A nanobody against TonB, mutant by mutant

The target was TonB from Burkholderiales, an energy transducer that powers nutrient uptake across the bacterial outer membrane. The sequence used may represent a single domain.

Target sequence: MTEGQVQYVRQPTPAFPSISRRLGESGKVVVGIYFSADGFAKRVVLQQSSGFDRLDKAALDAAITAQVTPIRRPGANAETMYLLAAPFNFVLN

Starting nanobody: QVQLQESGGGLVQAGGSLRLSCAASGNKLDIYALGWYRQAPGKEREFVAAISWSGRTNYADSVKGRFTISRDNAKNTVYLQMNSLKPEDTAVYYCASFYTEYWGQGTQVTVSS

In silico complex, binder last:
């Protein structure tokens, strides 16, 4: 659980795929982003699908660029990872 | 499954350049972010750079401005251009998959002063 002082240095923002927009695809994707203590993404996993592959892929694609402030916790080591559930809402206008 | 094969390591003088390659094979490569970690003797493996399928990048602060990651999706290959190399960059460099945790066998980079 990442709480307290964790802030995005680089917040991931997915591009809404143009094909999805034309097809009327929308929904929520939740990506689990595992951060190392230095604040870089080490692993990304799909936690909740929108039901549309294009939207899921767009969220996963953006999530790898995520960066947070370094996490300073007693007892942490280089193998310690911090999971953040990152929701991405793809909304049609 | 994804399989990763690194190449391009070697010995170089400080200030020099090297280009690493990582050939990826397997299913669903179009959703895989790929990148590089490195491990120096006696140190923990550390993040170097990552690139998403669409070409979005992320870099460790220690390499920003000196290293450039790129990918050729037609060849399923990721490259790490390493410029202005320092002795501190000496390490085994591992190609990695970020969607699933696969690493290659590693390629040695040695930067002499």
């Amino acid at each position: 659980m990442t709480e307290g002082q964790v802030q995005y240095v680089r917040q991931p923002t997915p591009a809404f795929p143009s094909i999805s927009r034309r097809l009327g695809e929308s929904g929520k994707v939740v990506v689990g982003i595992y951060f190392s203590a230095d604040g870089f993404a080490k692993r990304v996993v799909l936690q909740q699908s929108s039901g549309f592959d294009r939207l899921d892929k767009a969220a996963l694609d953006a999530a790898i660029t995520a960066q947070v402030t370094p996490i300073r916790r007693p007892g942490a080591n280089a193998e310690t990872m911090y999971l953040l559930a990152a929701p991405f809402n793809f909304v049609l206008n | 499954q994804v399989q990763l094969q690194e190449s391009g390591g070697g010995l170089v003088q400080a200030g020099g350049s090297l280009r690493l390659s990582c050939a990826a094979s397997g299913n669903k490569l179009d959703i895989y972010a790929l990148g590089w970690y490195r491990q120096a003797p006696g140190k923990e493996r550390e993040f170097v750079a990552a690139i998403s399928w669409s070409g979005r990048t992320n870099y460790a602060d220690s390499v920003k401005g000196r290293f450039t990651i790129s990918r050729d999706n037609a060849k399923n290959t990721v490259y790490l251009q390493m410029n202005s190399l320092k002795p501190e960059d000496t390490a085994v460099y591992y190609c990695a998959s970020f969607y699933t945790e696969y690493w290659g066998q590693g390629t040695q980079v040695t930067v002499s002063s």

The site comprised a helix bearing Leu60, Asp61, Ala62, Ile64 and Thr65, a strand running from Lys42 to Val44, and surrounding loops. The nanobody's CDR2 loop gathered around the target's Asp61, its CDR3 lay against the strand, and its framework Phe47 rested on the target's Phe40. Numbering is sequential along each chain, with no antibody scheme applied.

All structures and binding effects described here were computed, and none was measured. Each mutant carried substitutions in the nanobody and was compared with the working design, the best one up to that point.

The first mutant combined Ile31Phe in CDR1 with Tyr99Leu and Glu101Asp in CDR3. Set against the starting design, its predicted binding was superior. Glu101 had only packed against the target's Arg43, whereas the shorter aspartate formed a salt bridge with it. Leu99 gave up tyrosine's packing on the target's Val44 and Leu60, and position 31 made no steady contact either way. The salt bridge was a plausible cause, though it was not isolated. This mutant became the working design.

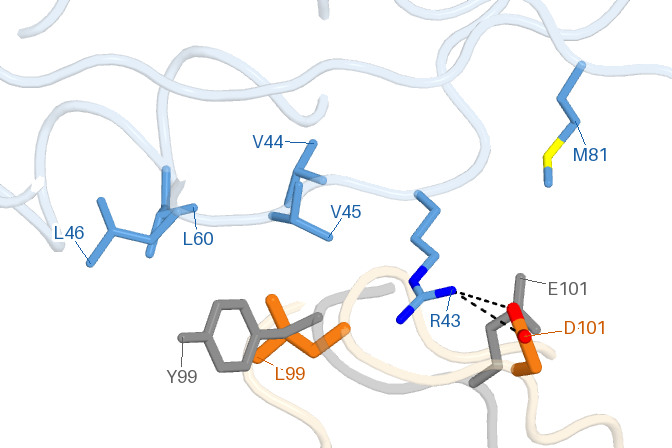
Tyr99Leu and Glu101Asp are shown near the target's Arg43, Val44 and Leu60, with old side chains gray, new ones orange and target residues blue. Dashes in these pictures mark polar contacts in a single prediction; a bond that most other predictions lack is treated as absent in the text.

With Arg56Leu in CDR2, the modelled grip on the target loosened. Arginine had formed a salt bridge with the target's Asp61 and a hydrogen bond to the backbone of its Thr13. Leucine packed on the target's Ala62 and Thr65 but could make neither polar interaction, which probably explained the loss.

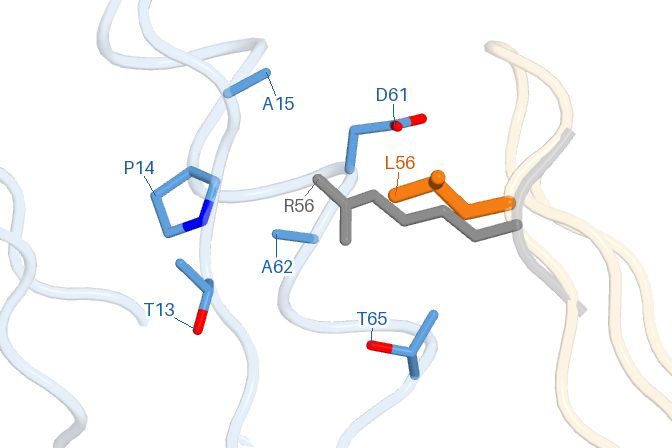
Arg56Leu is shown with the target's Thr13, Asp61, Ala62 and Thr65.

As a result of Ala33Thr, Arg56Lys and Asn58Gly together, much predicted affinity was lost, and no reliable complex emerged. Ala33 had packed on the target's Ile64, while Asn58 had lain against its Phe40 and Thr65 and hydrogen-bonded to its Gln67. Lysine kept the charge at position 56 but lacked arginine's forked hydrogen-bonding tip. Any of the three could have been responsible.

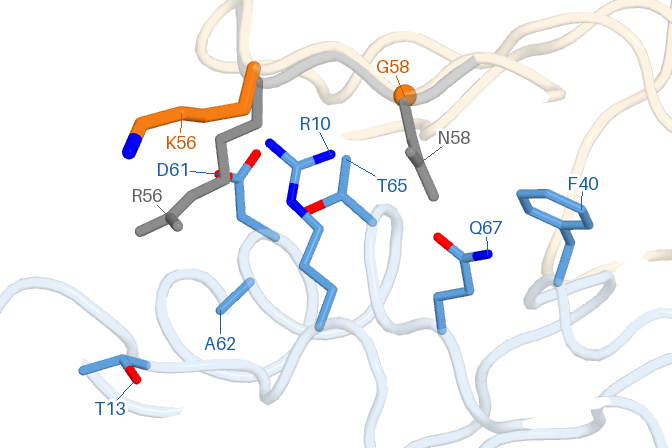
Arg56Lys and Asn58Gly are overlaid on the earlier pose, near the target's Phe40, Asp61, Thr65 and Gln67.

Ser52Asn in CDR2 rendered the nanobody far less potent at binding in the prediction, leaving its placement uncertain. Serine had hydrogen-bonded to the target's Asp61 while fitting against that residue and Ile64. Asparagine can also donate hydrogen bonds, so its extra bulk was the likelier problem.

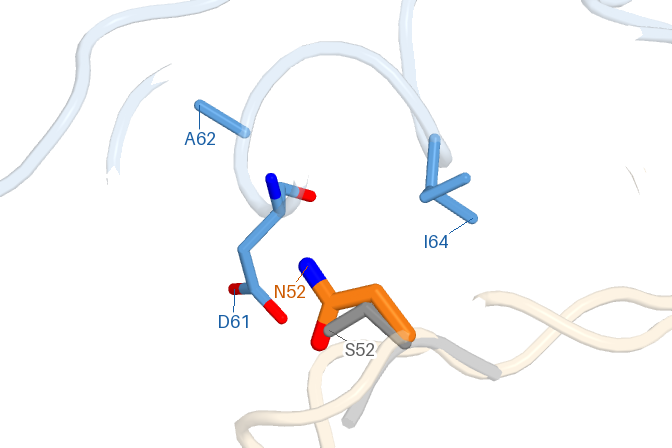
Ser52Asn is overlaid on the earlier pose, beside the target's Asp61, Ala62 and Ile64.

Ser54Tyr with Asp101Gln was predicted to disfavor complex formation strongly, and no dependable pose was found. Ser54 had bonded to the target's Asp61 through both backbone and side chain, an arrangement that tyrosine's distant hydroxyl could hardly copy. Glutamine also removed the charge that had paired with the target's Arg43, so this mutant could not separate the two effects.

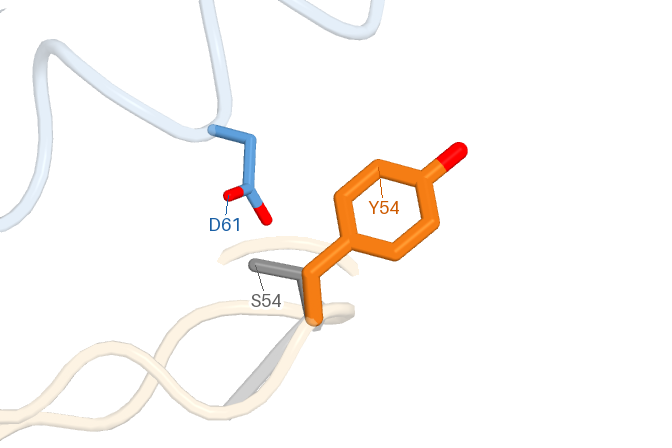
Ser54Tyr is shown next to the target's Asp61.

When Asp101Gln alone was set against the working design, predicted binding was indistinguishable. A hydrogen bond and packing with the target's Arg43 replaced the salt bridge, and the nanobody's Leu99 settled against the target's Val44. The charge thus appeared dispensable, which pointed to Ser54Tyr as the trouble in the previous mutant. The working design kept Asp101.

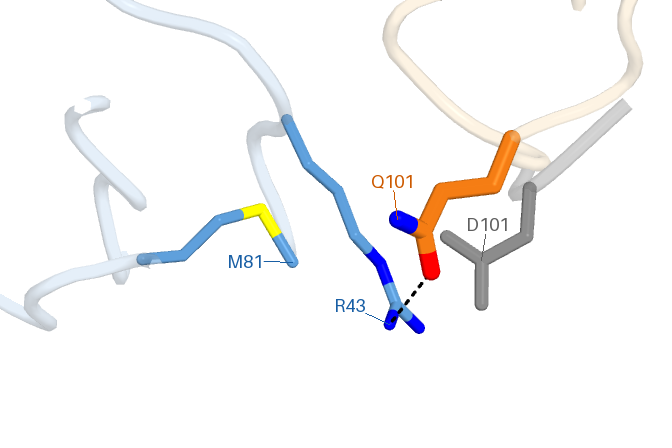
Asp101Gln is shown with the target's Arg43 and Met81.

The computed grip of the Asn58Tyr mutant loosened greatly, and it could not be placed with confidence. Asparagine had fitted against the target's Phe40 and Thr65 while bonding to its Gln67. An aromatic ring might seem a natural partner for phenylalanine, but there was probably too little room for one.

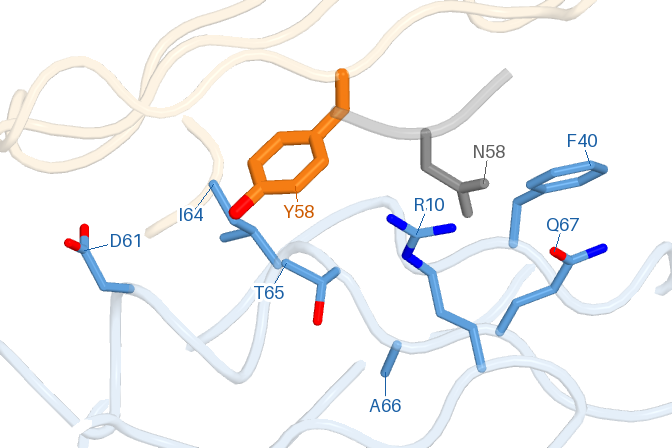
Asn58Tyr is shown among the target's Phe40, Thr65 and Gln67.

As a result of Ser54Lys and Phe98Asp, predicted affinity fell steeply, with no trustworthy pose. Lysine removed the serine hydroxyl that had bonded to the target's Asp61. In CDR3, Phe98 had packed on the target's Ala41, Lys42 and Ile64 and made a backbone hydrogen bond with its Val44. Aspartate would bring a charge into that largely nonpolar contact, so either substitution could have done the damage.

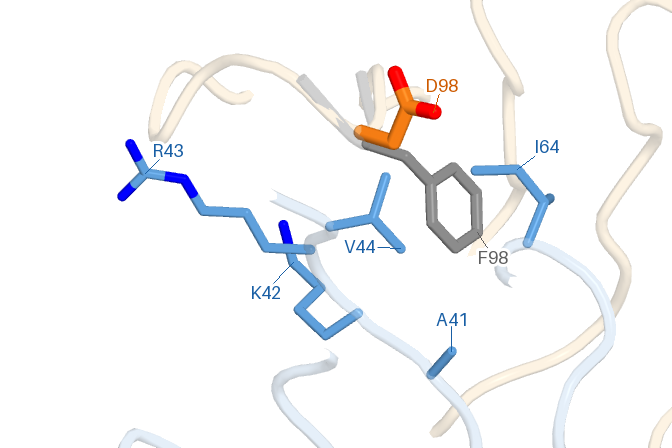
Phe98Asp is overlaid on the earlier pose, near the target's Ala41, Lys42, Val44 and Ile64.

Ser97Arg in CDR3 rendered the nanobody a much weaker predicted binder, without a well-defined complex. Serine had only grazed the target's Lys42, so lost contacts explained little. A long, positive side chain may have been repelled by that lysine or may have disturbed the loop's shape.

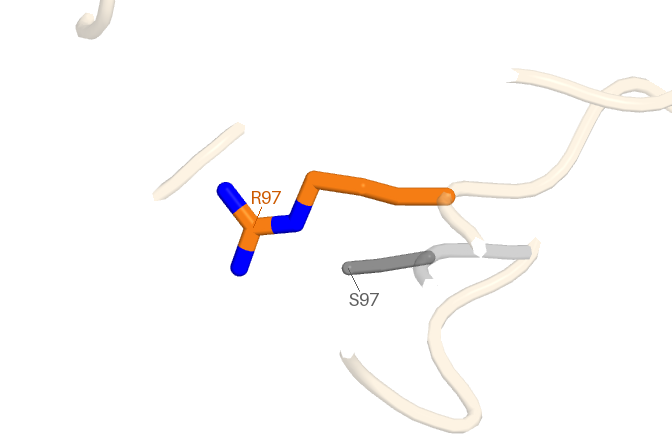
Ser97Arg is shown with no target residue near enough to be drawn.

Ser52Asn, Ser97Trp and Leu99Ser together were expected to disfavor complex formation heavily, and the pose was again unresolved. Ser52Asn, beside the target's Asp61, had been that damaging alone. Little could therefore be learned about the other two positions, which had only brushed the target's strand.

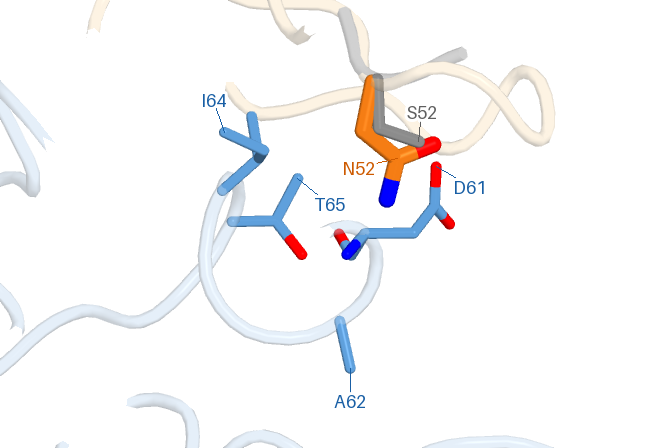
Ser52Asn is overlaid on the earlier pose, with the target's Asp61, Ile64 and Thr65.

Set against the working design, Ser52Gly was inferior in predicted binding. Glycine lost the hydrogen bond to the target's Asp61 and most of the packing there and on Ile64. The nanobody's Arg56 also lost its salt bridge, and its Lys64 came near the target's like-charged Arg10. Taken with the asparagine result, this suggested that position 52 needed both small size and a hydroxyl.

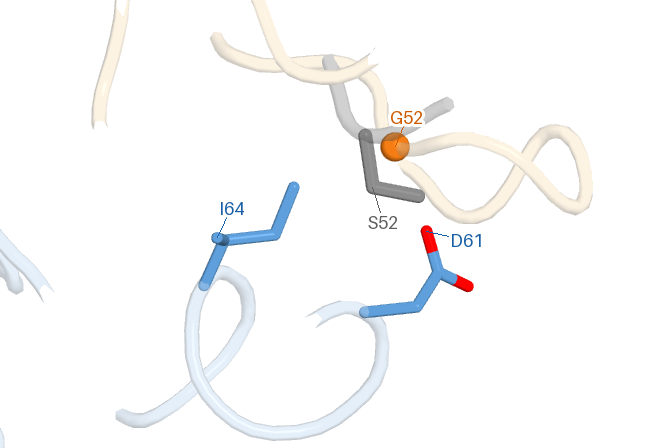
Ser52Gly is shown beside the target's Asp61 and Ile64.

With Ala33Pro and Arg56Leu, the predicted grip loosened. Proline packed on the target's Ile64 as alanine had, while leucine again gave up the bonds to the target's Asp61 and Thr13. The outcome resembled that of Arg56Leu alone, so proline brought no evident rescue.

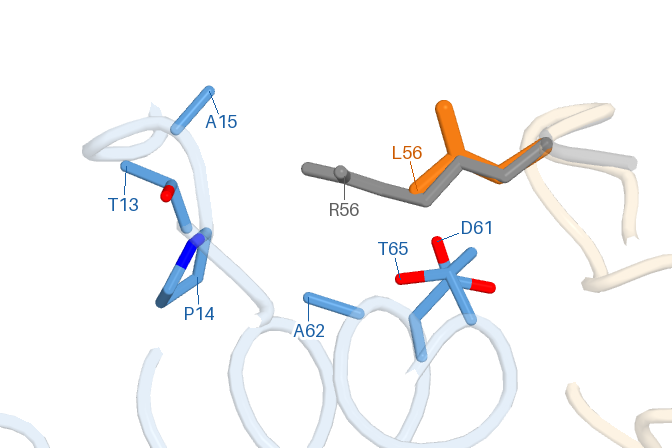
Arg56Leu is shown near the target's Thr13, Asp61, Ala62 and Thr65.

As a result of Tyr32Leu, Ser54Arg and Arg56Trp, a great deal of computed affinity was lost. Position 32 had no steady contact before or after. Arg54 kept the backbone bond to the target's Asp61 but lost the side-chain bond, packing on the target's Ala15 instead. Trp56 merely skimmed the target's Arg10 and Thr65. Two side-chain partners of Asp61 had gone at once, probably a large part of the cost.

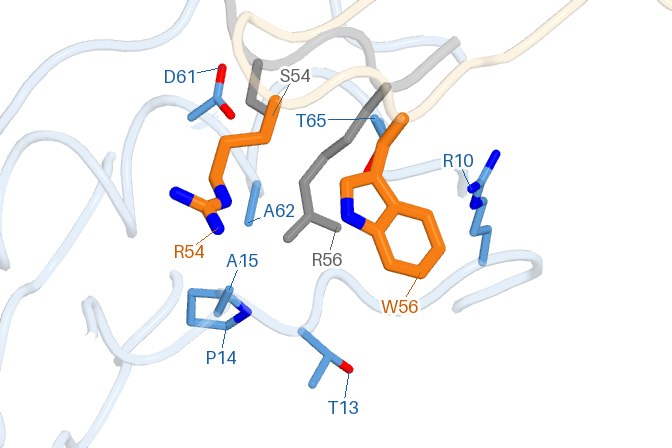
Ser54Arg and Arg56Trp are shown with the target's Arg10, Ala15, Asp61 and Thr65.

Ser54Arg alone rendered the nanobody far less potent in predicted binding, and no convincing complex formed. Placing a positive residue near the target's Asp61 did not make up for the serine's hydrogen bond. Tyrosine, lysine and arginine had now all appeared here in much poorer mutants, suggesting that a short hydrogen-bond donor mattered more than charge.

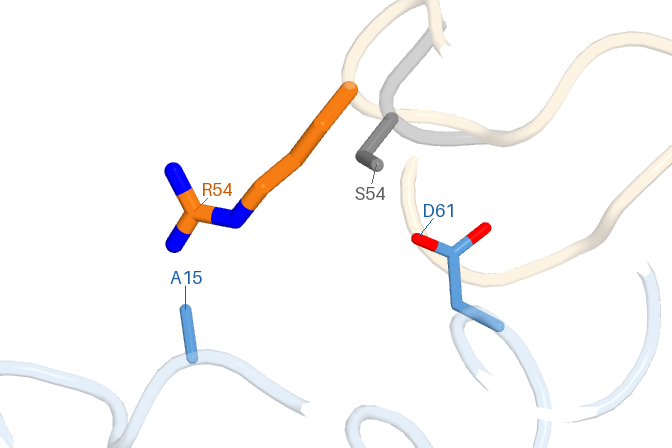
Ser54Arg is shown near the target's Ala15 and Asp61.

Ala33Gly in CDR1 was predicted to favor complex formation. Alanine had packed on the target's Ile64, whereas glycine scarcely reached it, and the nanobody's Arg56 gained packing on the target's Thr65. These contacts did not clearly explain the improvement, though removing the methyl group may have let the loops settle more comfortably against the helix. Gly33 entered the working design.

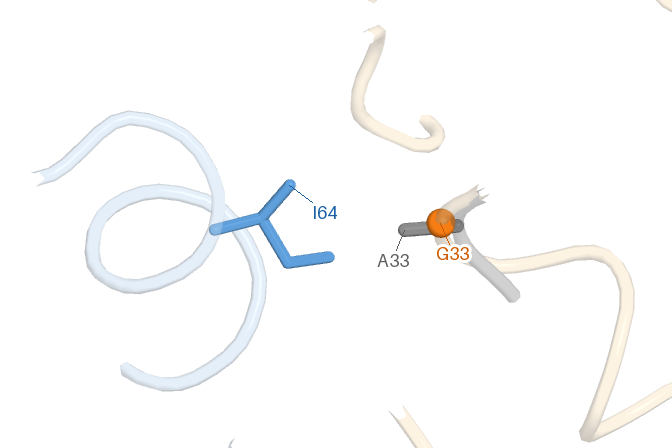
Ala33Gly is shown beside the target's Ile64.

Phe98Leu was set against this new working design, and its predicted binding was about the same. Leucine retained the packing on the target's Ala41, Lys42 and Ile64, along with the backbone bond to its Val44. A hydrophobic side chain seemed sufficient here, with or without a ring. Phe98 stayed in the working design.

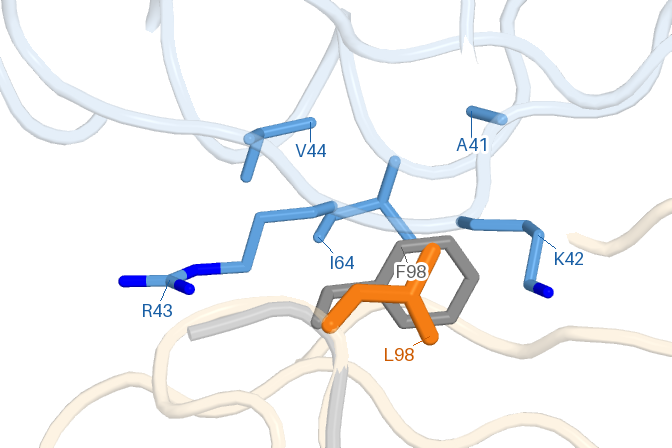
Phe98Leu is shown with the target's Ala41, Lys42, Val44 and Ile64.

Asp101Gln was tried again, now alongside Gly33, and the modelled grip tightened. Glutamine traded the salt bridge for packing on the target's Arg43, and the nanobody's Phe98 and Leu99 both gained packing on the target's Val44. A closer fit along the strand may have outweighed the lost charge. The same substitution had been neutral earlier, so its effect apparently depended on the background. Gln101 was carried forward.

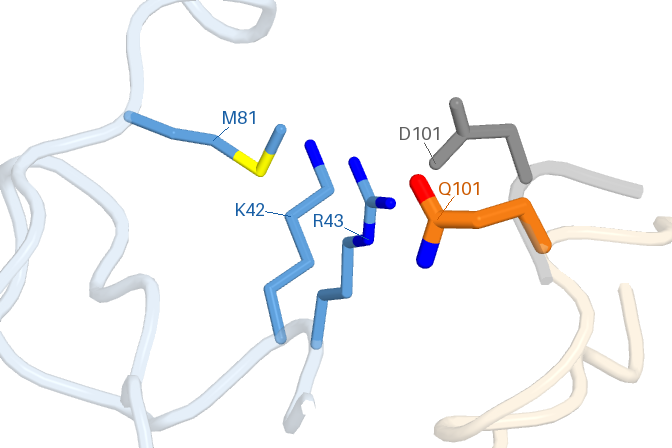
Asp101Gln is shown near the target's Lys42, Arg43 and Met81.

As a result of Phe98Leu and Gln101Tyr, predicted affinity was gained. Tyrosine kept the packing on the target's Arg43 and extended it to Met81, a good match for a broad aromatic ring. Leu98 preserved most of phenylalanine's contacts, and the nanobody's Leu99 now reached the target's Ile64. The earlier neutrality of Phe98Leu hinted that tyrosine was responsible, but tyrosine was never tested alone. Both joined the working design.

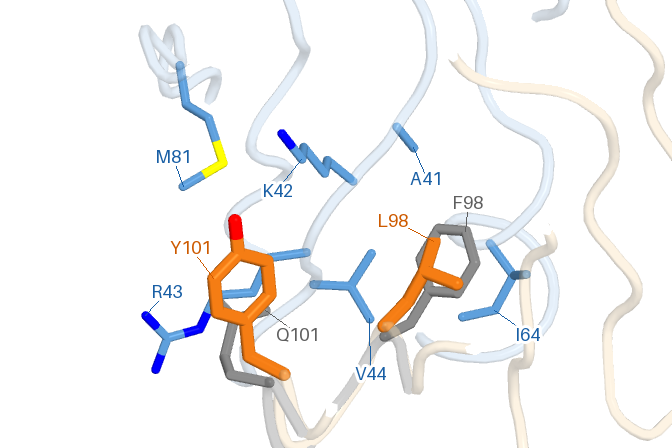
Phe98Leu and Gln101Tyr are shown with the target's Lys42, Arg43, Ile64 and Met81.

Lys28Ile with Leu98Arg rendered the nanobody far less potent in the prediction, with no settled pose. Lys28, in CDR1, had made no steady contact, whereas Leu98 had packed on the target's Ala41, Lys42 and Ile64. A positive charge in that nonpolar contact, beside a lysine, was the more plausible cause, although the substitutions were not separated.

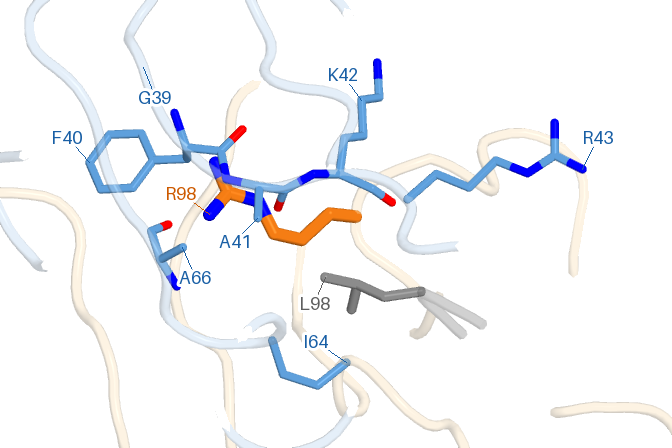
Leu98Arg is overlaid on the earlier pose, near the target's Ala41, Lys42 and Ile64.

The best design overall carried Ile31Phe, Ala33Gly, Phe98Leu, Tyr99Leu and Glu101Tyr relative to the start. Its predicted binding was far better than the starting nanobody's, and its interface was modelled with confidence.

Final nanobody: QVQLQESGGGLVQAGGSLRLSCAASGNKLDFYGLGWYRQAPGKEREFVAAISWSGRTNYADSVKGRFTISRDNAKNTVYLQMNSLKPEDTAVYYCASLLTYYWGQGTQVTVSS

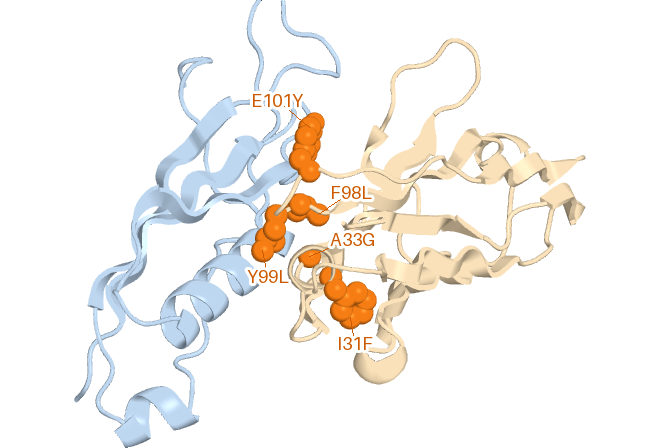
The whole final complex is shown with the target pale blue, the nanobody pale orange and the side chains that differ from the start as orange spheres.

The predictions favored a precise polar arrangement around the target's Asp61. It came from the nanobody's small, hydroxyl-bearing Ser52 and Ser54, the backbone at positions 53 and 54, and Arg56, which also bonded to the target's Thr13 backbone. Nearby, the nanobody's compact Asn58 suited the space by the target's Phe40, Thr65 and Gln67, and glycine was preferred at nanobody position 33, facing the target's Ile64.

Along the target's strand, the predictions favored packing: leucine or phenylalanine at nanobody position 98, with its backbone bonded to the target's Val44, and an uncharged side chain at 101, where tyrosine covered the target's Arg43 and Met81 in the best design. They argued against enlarging the nanobody's Ser52, Ser54 or Asn58, removing the hydroxyl at 52, replacing Arg56 with a hydrophobic residue, putting arginine at 97 and, less certainly, placing either charge at 98.